Client: What is the target, and where does the antibody sit on it?

Consultant: It is the UPF0125 protein Lsai_1036 from Legionellaceae. The modelled site is a largely acidic helical stretch, with neighbouring strand and loop residues.

Client: Here is the target sequence: MIKVEVVYVPVTKAVVHRALDLKPGATVSDALHASEIYEIHPETRGYSVGIFSKQVSLAHVLKEGDRIEIYRPLILDPKESRRKKANVLSEKNKI

And here is the starting antibody Fv: VH: EVQLVESGGGLVQPGGSLRLSCAASGFDFKYYIMNWVRQAPGKGLEWVGFIRDFQKDETTEYSTSVKGRFTISRDNSKNTLYLQMNSLRAEDTAVYYCARMTKEMGFNFWGQGTLVTVSS VL: DIQMTQSPSSLSASVGDRVTITCRASSSISSVHWYQQKPGKAPKLLIYDTSSLASGVPSRFSGSGSGTDYTLTISSLQPEDFATYYCQQNSSVPITFGQGTKLEIK

Folding the sequences together gives this model.
């Protein structure tokens, strides 16, 4: 298993920060789906993503310790929503 | 648009077998936990079982009422969920729903259901 | 196994009323989901993760609770809210539903 993270800062909601355990050879796409980010934040479908400030494709193969960052498109919005602590998946949702 | 369409329901004798299918579209099927939920006429909802996504090796879980008699499988190349029902009993009479699940959102999409009647 | 018990099993209310349905788990769980089902139709997700509204669900619906005690509230009942309501847990396998609450409008 490799340990990776998915991070997304939405405009109007709490920061999403998900820690994941994935099989070796898992891609960015696999991590995004495992994080459930597309369900919780549907706007993220089609956003670009990066690892340590470098943009990567959805097919990019992950390594231990990778942090996947989902980038909001640049827009002229002078106000940002309040941030909250990142959500952590609990063991109580083991399904 | 997410769609789930069940088929294969019908009339079957006690002790018989039946296979249900659920055709999925509008989402990347292999990534989702897929469930069967049933509802006997005039009764509440009862979870039958699920099959996990490919990242969890498509392992299955069942309610105690069906374990050993029912088998859930999936074919990700056909976006199809299956329920093989063996040793059917009168109490298995129900509408069977296919439902997509995520851990955080529960059953966020449901099919229309297919009726299974187990009767002599 | 975690048993989910809803109260009341049925109730009648008038348009405009505030309605509260409760759901109690037999042991502590992390969250519940709520579904609405109209006759002859599949269930529809209303509330997930205790308090989050599903897409397209009117703001008169709200959810709350923790541990073993959870509630669904309709702040101003509308005629289209006539339905049966179910709570559901997926904190542990087997996944279980409450027995349902039938809401009738006077």
């Amino acid at each position: 298993m490799i340990k990776v993270e998915v991070v997304y800062v939405p405009v109007t909601k709490a920061v999403v920060h998900r820690a994941l355990d994935l099989k070796p050879g898992a891609t960015v796409s696999d991590a995004l789906h495992a994080s459930e980010i597309y369900e919780i934040h549907p706007e993220t479908r089609g956003y670009s993503v990066g690892i340590f400030s470098k943009q990567v494709s959805l097919a990019h193969v992950l390594k231990e310790g990778d942090r996947i960052e989902i980038y909001r498109p640049l827009i002229l919005d002078p106000k940002e929503s309040r941030r909250k602590k990142a959500n952590v998946l609990s063991e109580k949702n083991k399904i | 648009e997410v769609q789930l369409v069940e088929s294969g329901g019908g009339l079957v004798q006690p002790g018989g077998s039946l296979r249900l299918s659920c055709a999925a579209s509008g989402f990347d099927f292999k990534y989702y936990i897929m469930n069967w939920v049933r509802q006997a006429p005039g009764k509440g909802l009862e979870w039958v079982g699920f099959i996990r996504d490919f990242q969890k090796d498509e392992t299955t879980e069942y309610s105690t009422s069906v374990k050993g008699r029912f088998t859930i499988s999936r074919d990700n190349s056909k976006n199809t969920l299956y329920l093989q029902m063996n040793s059917l009993r009168a109490e298995d009479t129900a509408v069977y729903y296919c439902a997509r699940m995520t851990k955080e959102m529960g059953f966020n999409f449901w099919g229309q259901g297919t009726l299974v009647t187990v009767s002599s | 196994d975690i048993q989910m018990t809803q109260s009341p099993s049925s109730l009648s209310a008038s348009v405009g009323d505030r309605v509260t349905i409760t759901c109690r788990a037999s042991s502590s769980i992390s969250s519940v989901h709520w579904y609405q089902q109209k006759p002859g139709k599949a269930p529809k997700l209303l509330i997930y993760d205790t308090s989050s509204l599903a897409s397209g669900v009117p703001s008169r619906f709200s959810g709350s609770g923790s541990g073993t005690d959870y509630t669904l509230t309709i702040s101003s009942l509308q005629p289209e809210d006539f339905a049966t309501y179910y709570c559901q847990q997926n904190s542990s396998v087997p996944i279980t539903f409450g027995q349902g609450t039938k809401l009738e409008i006077k």

Consultant: I number each chain sequentially, without an antibody numbering scheme. All structures and outcomes are computed rather than measured, with changes in binding judged by how a structure predictor scores each variant's interface. Each round is compared with the template, the best design so far.

Client: What happens with heavy-chain Lys103Thr?

Consultant: It ranks level with the template, so lysine stays. This CDR-H3 residue hydrogen-bonds to target Glu36 through its backbone. Threonine keeps that bond and adds one from its side chain, to no apparent benefit.

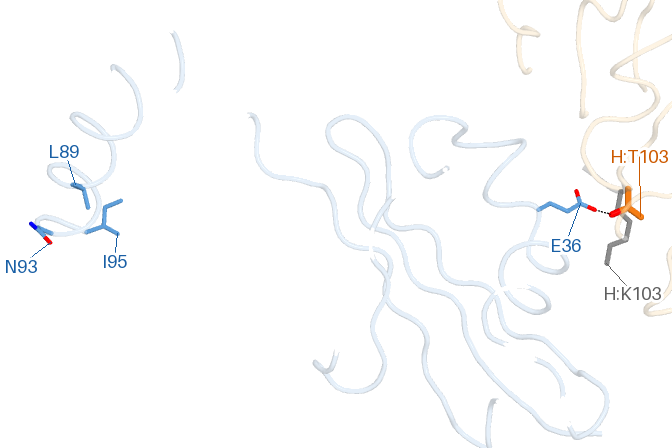
Heavy-chain Lys103Thr near target Glu36, Asn93 and Ile95, with the old side chain gray, the new one orange and target residues blue. Dashes in these pictures mark polar contacts in a single prediction; the description keeps to bonds found in a majority of the models.

Client: And heavy-chain Phe50Leu?

Consultant: It scores about the same and is not kept. Neither side chain at this CDR-H2 position touches the target consistently here, which may explain why the ring is dispensable.

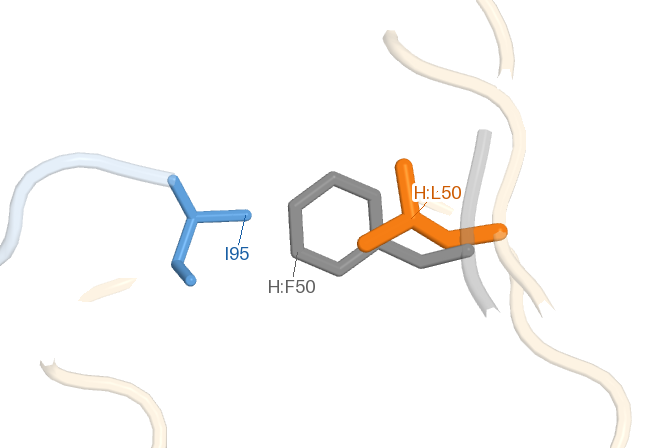
Heavy-chain Phe50Leu with target Ile95.

Client: How about light-chain Asn90Ser?

Consultant: The ranking is essentially unchanged, and asparagine remains. One small polar residue replaces another in CDR-L3, and neither has a lasting target contact in this round.

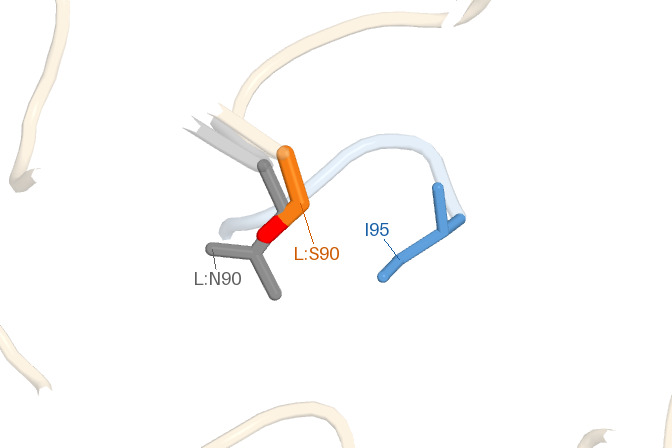
Light-chain Asn90Ser with target Ile95.

Client: What does heavy-chain Gln55Leu do?

Consultant: It ranks higher and becomes the template. In CDR-H2, glutamine lies against target Asp30 and hydrogen-bonds to its backbone. Leucine gives up the bond but still rests on Asp30. I infer that a nonpolar side chain covers this helix surface well, without the cost of pulling an amide out of water.

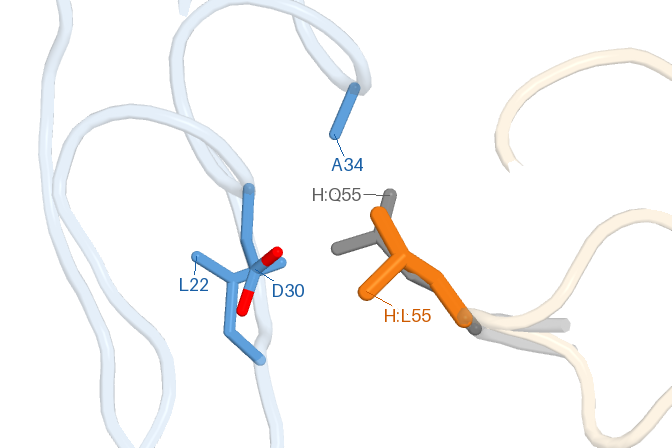
Heavy-chain Gln55Leu with target Leu22, Asp30 and Ala34.

Client: What about heavy-chain Lys103Leu?

Consultant: It ties with the template, which stays. Both residues make the backbone bond to target Glu36 and lean on target Ile95, although heavy-chain Thr102 loses its hydrogen bond to Glu36. With lysine, threonine and leucine all tolerated, the backbone probably matters more than the side chain here.

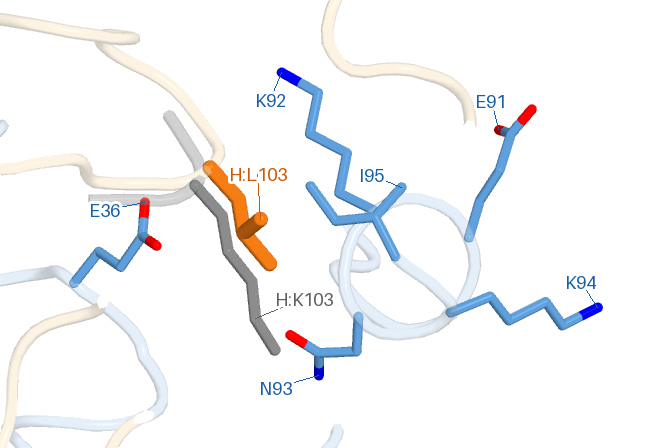
Heavy-chain Lys103Leu with target Glu36 and residues Glu91 through Ile95.

Client: How does heavy-chain Leu55Asn fare?

Consultant: It scores far below the template and is dropped. Leucine sits against target Asp30, whereas the asparagine variant has no reliably predicted placement. Asparagine may be too short to bond as glutamine does and too polar to pack as leucine does.

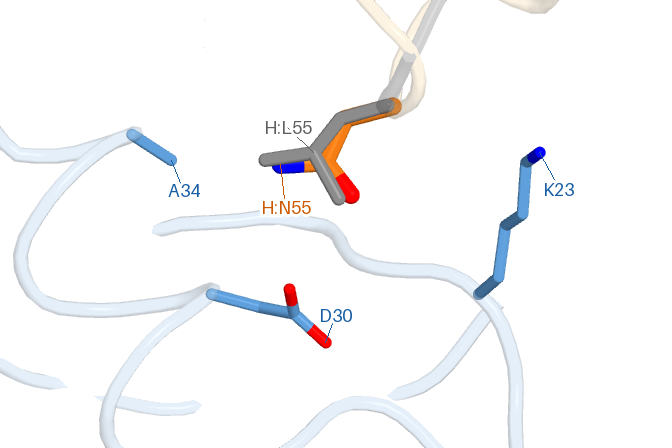
Heavy-chain Leu55Asn with target Lys23, Asp30 and Ala34.

Client: And heavy-chain Tyr31Asn?

Consultant: That is far inferior by the score, so tyrosine stays. This CDR-H1 residue hydrogen-bonds to target Ser29 and Asp30 while lying against Asp30 and His33. With asparagine, the model cannot settle on a complex. Presumably a small amide supplies neither the ring's surface nor the hydroxyl's reach.

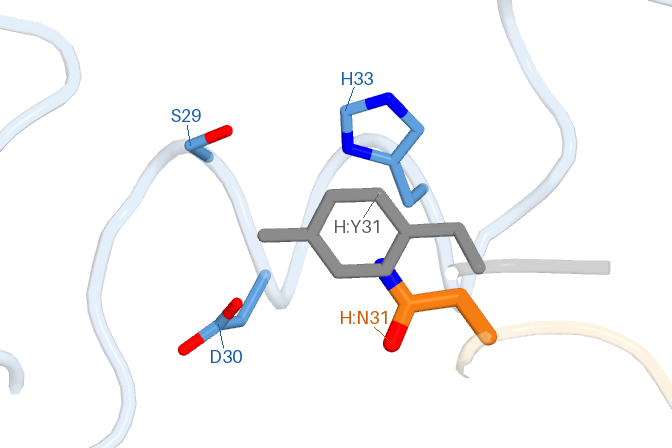
Heavy-chain Tyr31Asn with target Ser29, Asp30 and His33.

Client: What comes of heavy-chain Leu55Tyr?

Consultant: It ranks much lower, and leucine is retained. The docking becomes too uncertain to say what replaces leucine's contact with target Asp30. A long, rigid ring may not fit where the more flexible leucine and glutamine do.

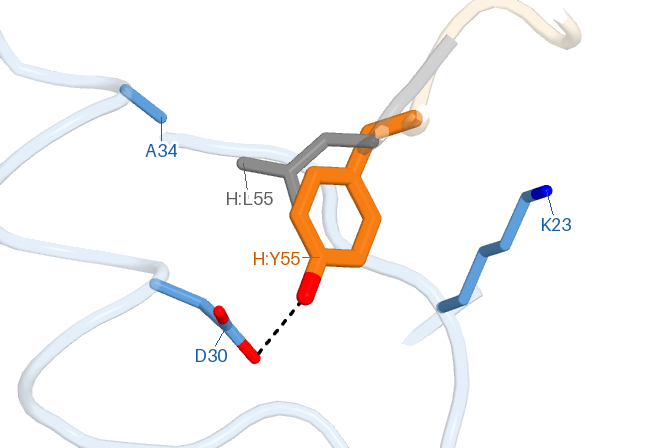
Heavy-chain Leu55Tyr with target Lys23, Asp30 and Ala34.

Client: What about heavy-chain Tyr31His?

Consultant: It scores well below the template and is discarded. No dependable arrangement emerges to compare with tyrosine's hold on target Ser29, Asp30 and His33. Histidine is aromatic and can hydrogen-bond, so those properties alone seem insufficient.

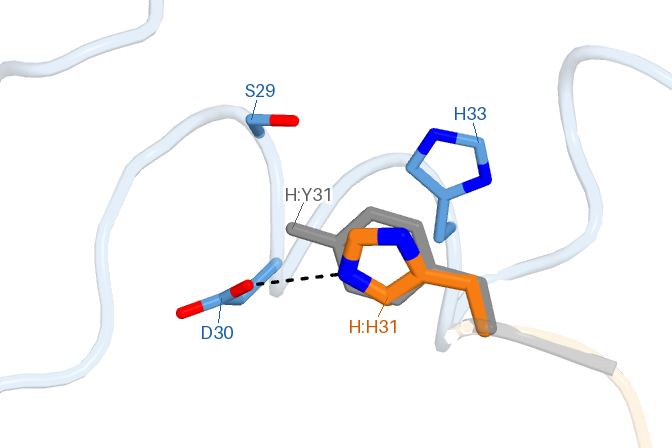
Heavy-chain Tyr31His with target Ser29, Asp30 and His33.

Client: How does heavy-chain Thr102Val compare?

Consultant: It is far superior by the score and becomes the template. Threonine, in CDR-H3, hydrogen-bonds to target Glu36 and touches Glu39. Valine has nearly the same shape, with a methyl replacing the hydroxyl, and nestles against both glutamates. Heavy-chain Lys103 also gains packing against Glu36. Glutamate has a nonpolar stem behind its charged tip, and covering those stems may be worth more than the lost bond.

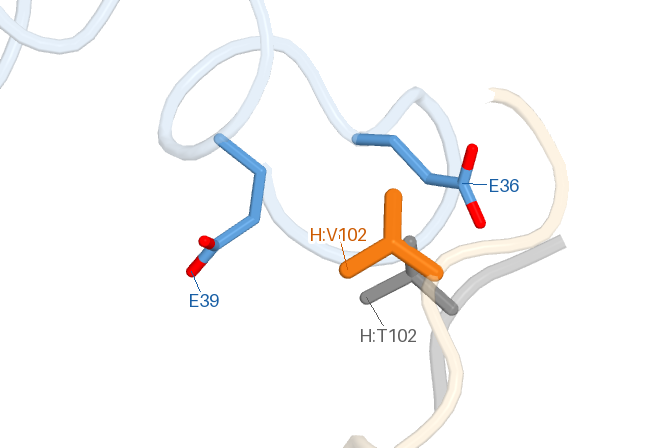
Heavy-chain Thr102Val with target Glu36 and Glu39.

Client: And heavy-chain Arg100Trp?

Consultant: It ranks far lower, so arginine stays. This CDR-H3 arginine forms a salt bridge with target Glu39, while tryptophan finds no consistent partner and the antibody shifts. Heavy-chain Tyr32 loses its packing on Glu39, and heavy-chain Val102 comes off both glutamates. Heavy-chain Asp28 and Leu55 gain contacts with target His33, which evidently do not compensate. The charge pair probably helps position the loop, though tryptophan's bulk could also be responsible.

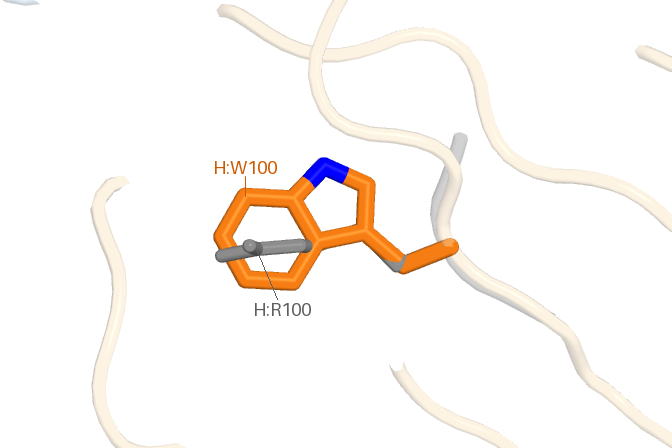
Heavy-chain Arg100Trp, with the old binder laid onto the new pose and no target residue close enough to draw.

Client: What does heavy-chain Asp57Trp give?

Consultant: A design that scores far below the template and is set aside. The CDR-H2 aspartate makes a salt bridge with target Lys23. Tryptophan instead lies against Lys23 and target Met1, and that packing appears a poor substitute for charge complementarity.

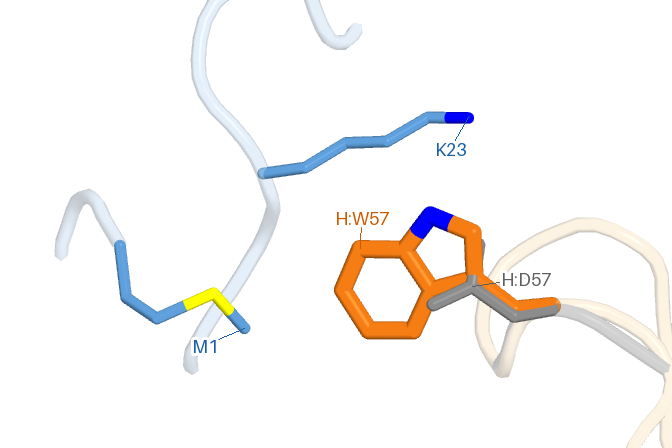
Heavy-chain Asp57Trp with target Met1 and Lys23.

Client: How about heavy-chain Tyr32Phe?

Consultant: This substitution ranks higher and joins the template. The CDR-H1 tyrosine both rests on target Glu39 and hydrogen-bonds to it, and phenylalanine keeps only the ring contact. Heavy-chain Asn108 also loses its bond to Glu39, while the heavy-chain Lys103 backbone gains one to target Asn93. Perhaps Glu39, already paired with heavy-chain Arg100, needs no further polar partner, though the new bond could contribute too.

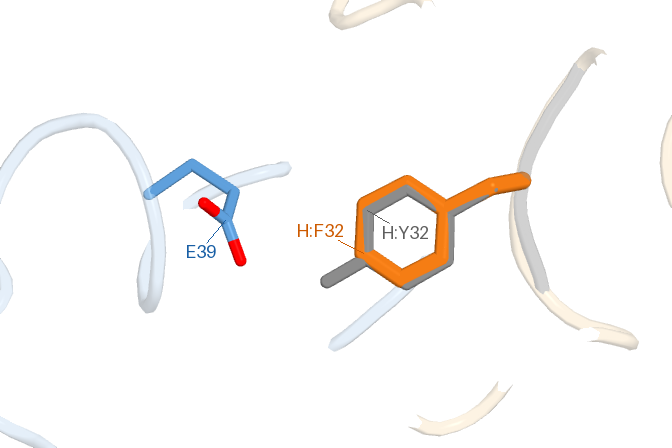
Heavy-chain Tyr32Phe with target Glu39, the old binder laid onto the new pose.

Client: And heavy-chain Phe54Tyr?

Consultant: It scores on a par with the template and is not adopted. In CDR-H2, phenylalanine only grazes target Lys23 and Asp30, and tyrosine just brushes Asp30. The added hydroxyl seems to have little to engage.

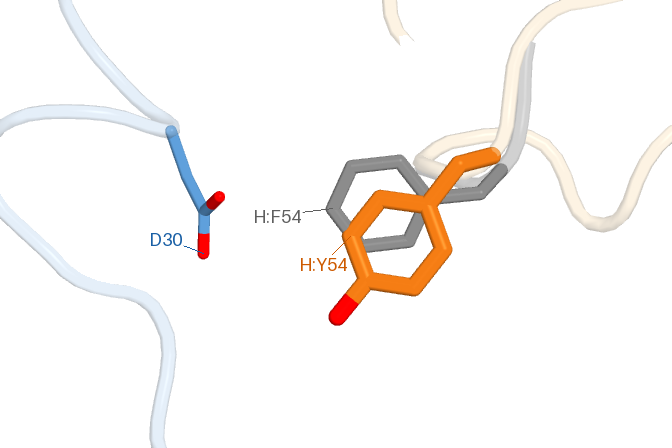
Heavy-chain Phe54Tyr with target Asp30.

Client: What does heavy-chain Tyr31His do on the present template?

Consultant: It is again far inferior by the score, and tyrosine stays. This time the contacts can be read. Histidine keeps a hydrogen bond to target Asp30 and packing on His33, but loses the bond to Ser29 and the packing on Asp30. That suggests tyrosine's full length is needed to span these residues.

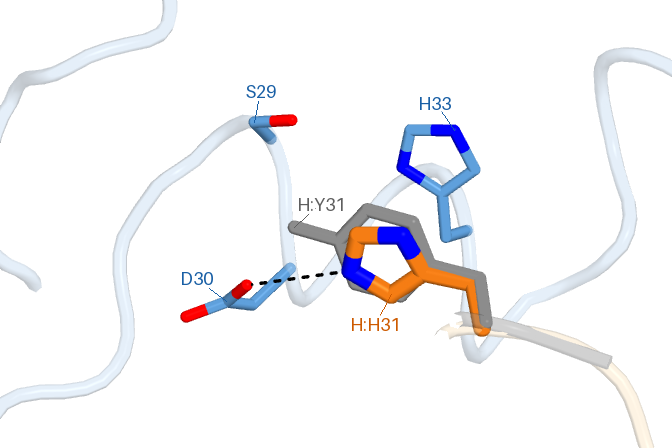
Heavy-chain Tyr31His with target Ser29, Asp30 and His33.

Client: What about heavy-chain Met105Gln?

Consultant: It ranks lower, so methionine is kept. This CDR-H3 residue lies against target Glu39 and Ile40. Glutamine still touches Ile40 but trades the Glu39 packing for a hydrogen bond to that residue's backbone. Target Asn93 also swaps its backbone partner from heavy-chain Lys103 to light-chain Asn90. A nonpolar side chain plausibly suits the space beside an isoleucine better.

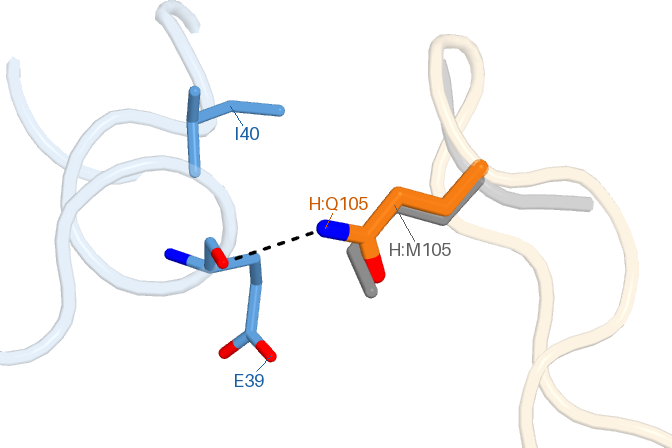
Heavy-chain Met105Gln with target Glu39 and Ile40.

Client: How does light-chain Val32Leu fare?

Consultant: It scores neither clearly above nor below the template, and valine remains. Neither residue at this CDR-L1 position holds a contact with the target.

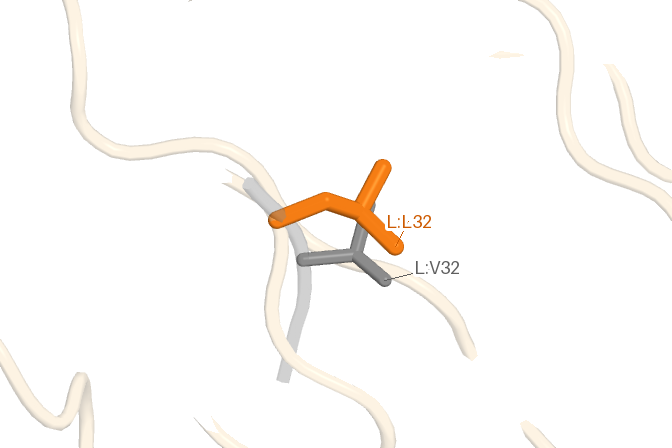
Light-chain Val32Leu, with no target residue close enough to draw.

Client: And light-chain Ser31Gln?

Consultant: It ranks about equal and is not carried forward. Serine, in CDR-L1, has no regular target contact. The longer glutamine reaches target Lys92, and the light-chain Asn90 backbone gains a bond to target Asn93. Contacts with this C-terminal loop may simply count for little.

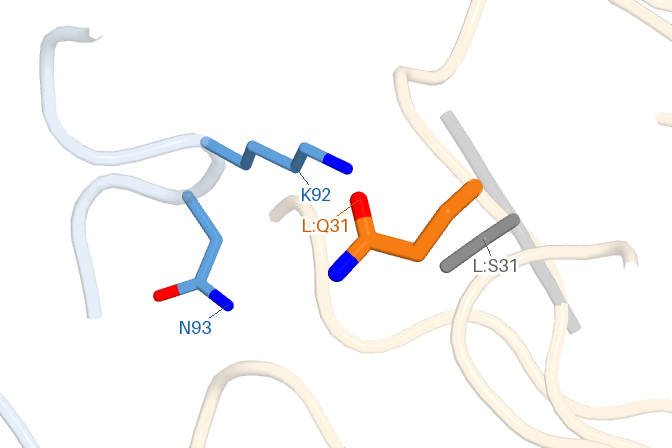
Light-chain Ser31Gln with target Lys92 and Asn93.

Client: Which design comes out best overall?

Consultant: The one carrying heavy-chain Gln55Leu, Thr102Val and Tyr32Phe. It ranks far higher than the start, and its interface is confidently predicted. Its sequence is: VH: EVQLVESGGGLVQPGGSLRLSCAASGFDFKYFIMNWVRQAPGKGLEWVGFIRDFLKDETTEYSTSVKGRFTISRDNSKNTLYLQMNSLRAEDTAVYYCARMVKEMGFNFWGQGTLVTVSS VL: DIQMTQSPSSLSASVGDRVTITCRASSSISSVHWYQQKPGKAPKLLIYDTSSLASGVPSRFSGSGSGTDYTLTISSLQPEDFATYYCQQNSSVPITFGQGTKLEIK

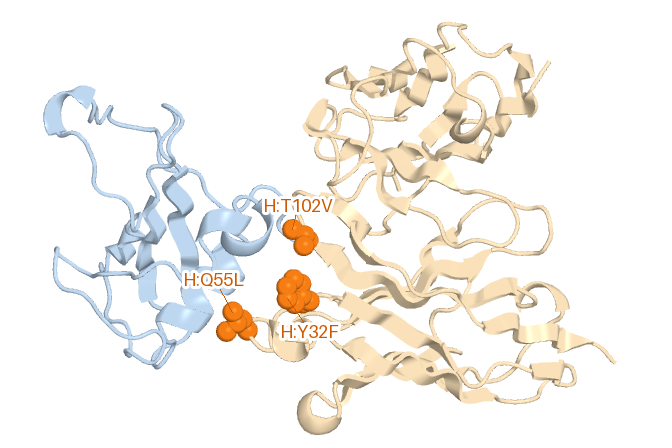
The whole final complex, with the target pale blue, the binder pale orange and the side chains that differ from the start as orange spheres.

Client: So what does this target want from a binder?

Consultant: The predictions favor a few well-placed polar anchors surrounded by nonpolar packing, mostly from the heavy chain. The anchors are heavy-chain Tyr31 across target Ser29, Asp30 and His33, heavy-chain Arg100 with target Glu39, and heavy-chain Asp57 with target Lys23. Heavy-chain Glu104 also pairs with target Arg18, though no round tests it.

For packing, they favor heavy-chain Leu55 on target Asp30 and Ala34, heavy-chain Val102 on target Glu36 and Glu39, heavy-chain Phe32 on target Glu39, and heavy-chain Met105 on target Glu39 and Ile40. Each retained substitution gives up a side-chain hydrogen bond, so an acidic surface need not be met with polar groups everywhere. Heavy-chain position 103 tolerates varied side chains, and the light-chain substitutions tried make little difference.

The predictions argue against shortening heavy-chain Tyr31, replacing heavy-chain Arg100 or Asp57 with tryptophan, putting asparagine or tyrosine at heavy-chain position 55, and introducing an amide at heavy-chain position 105.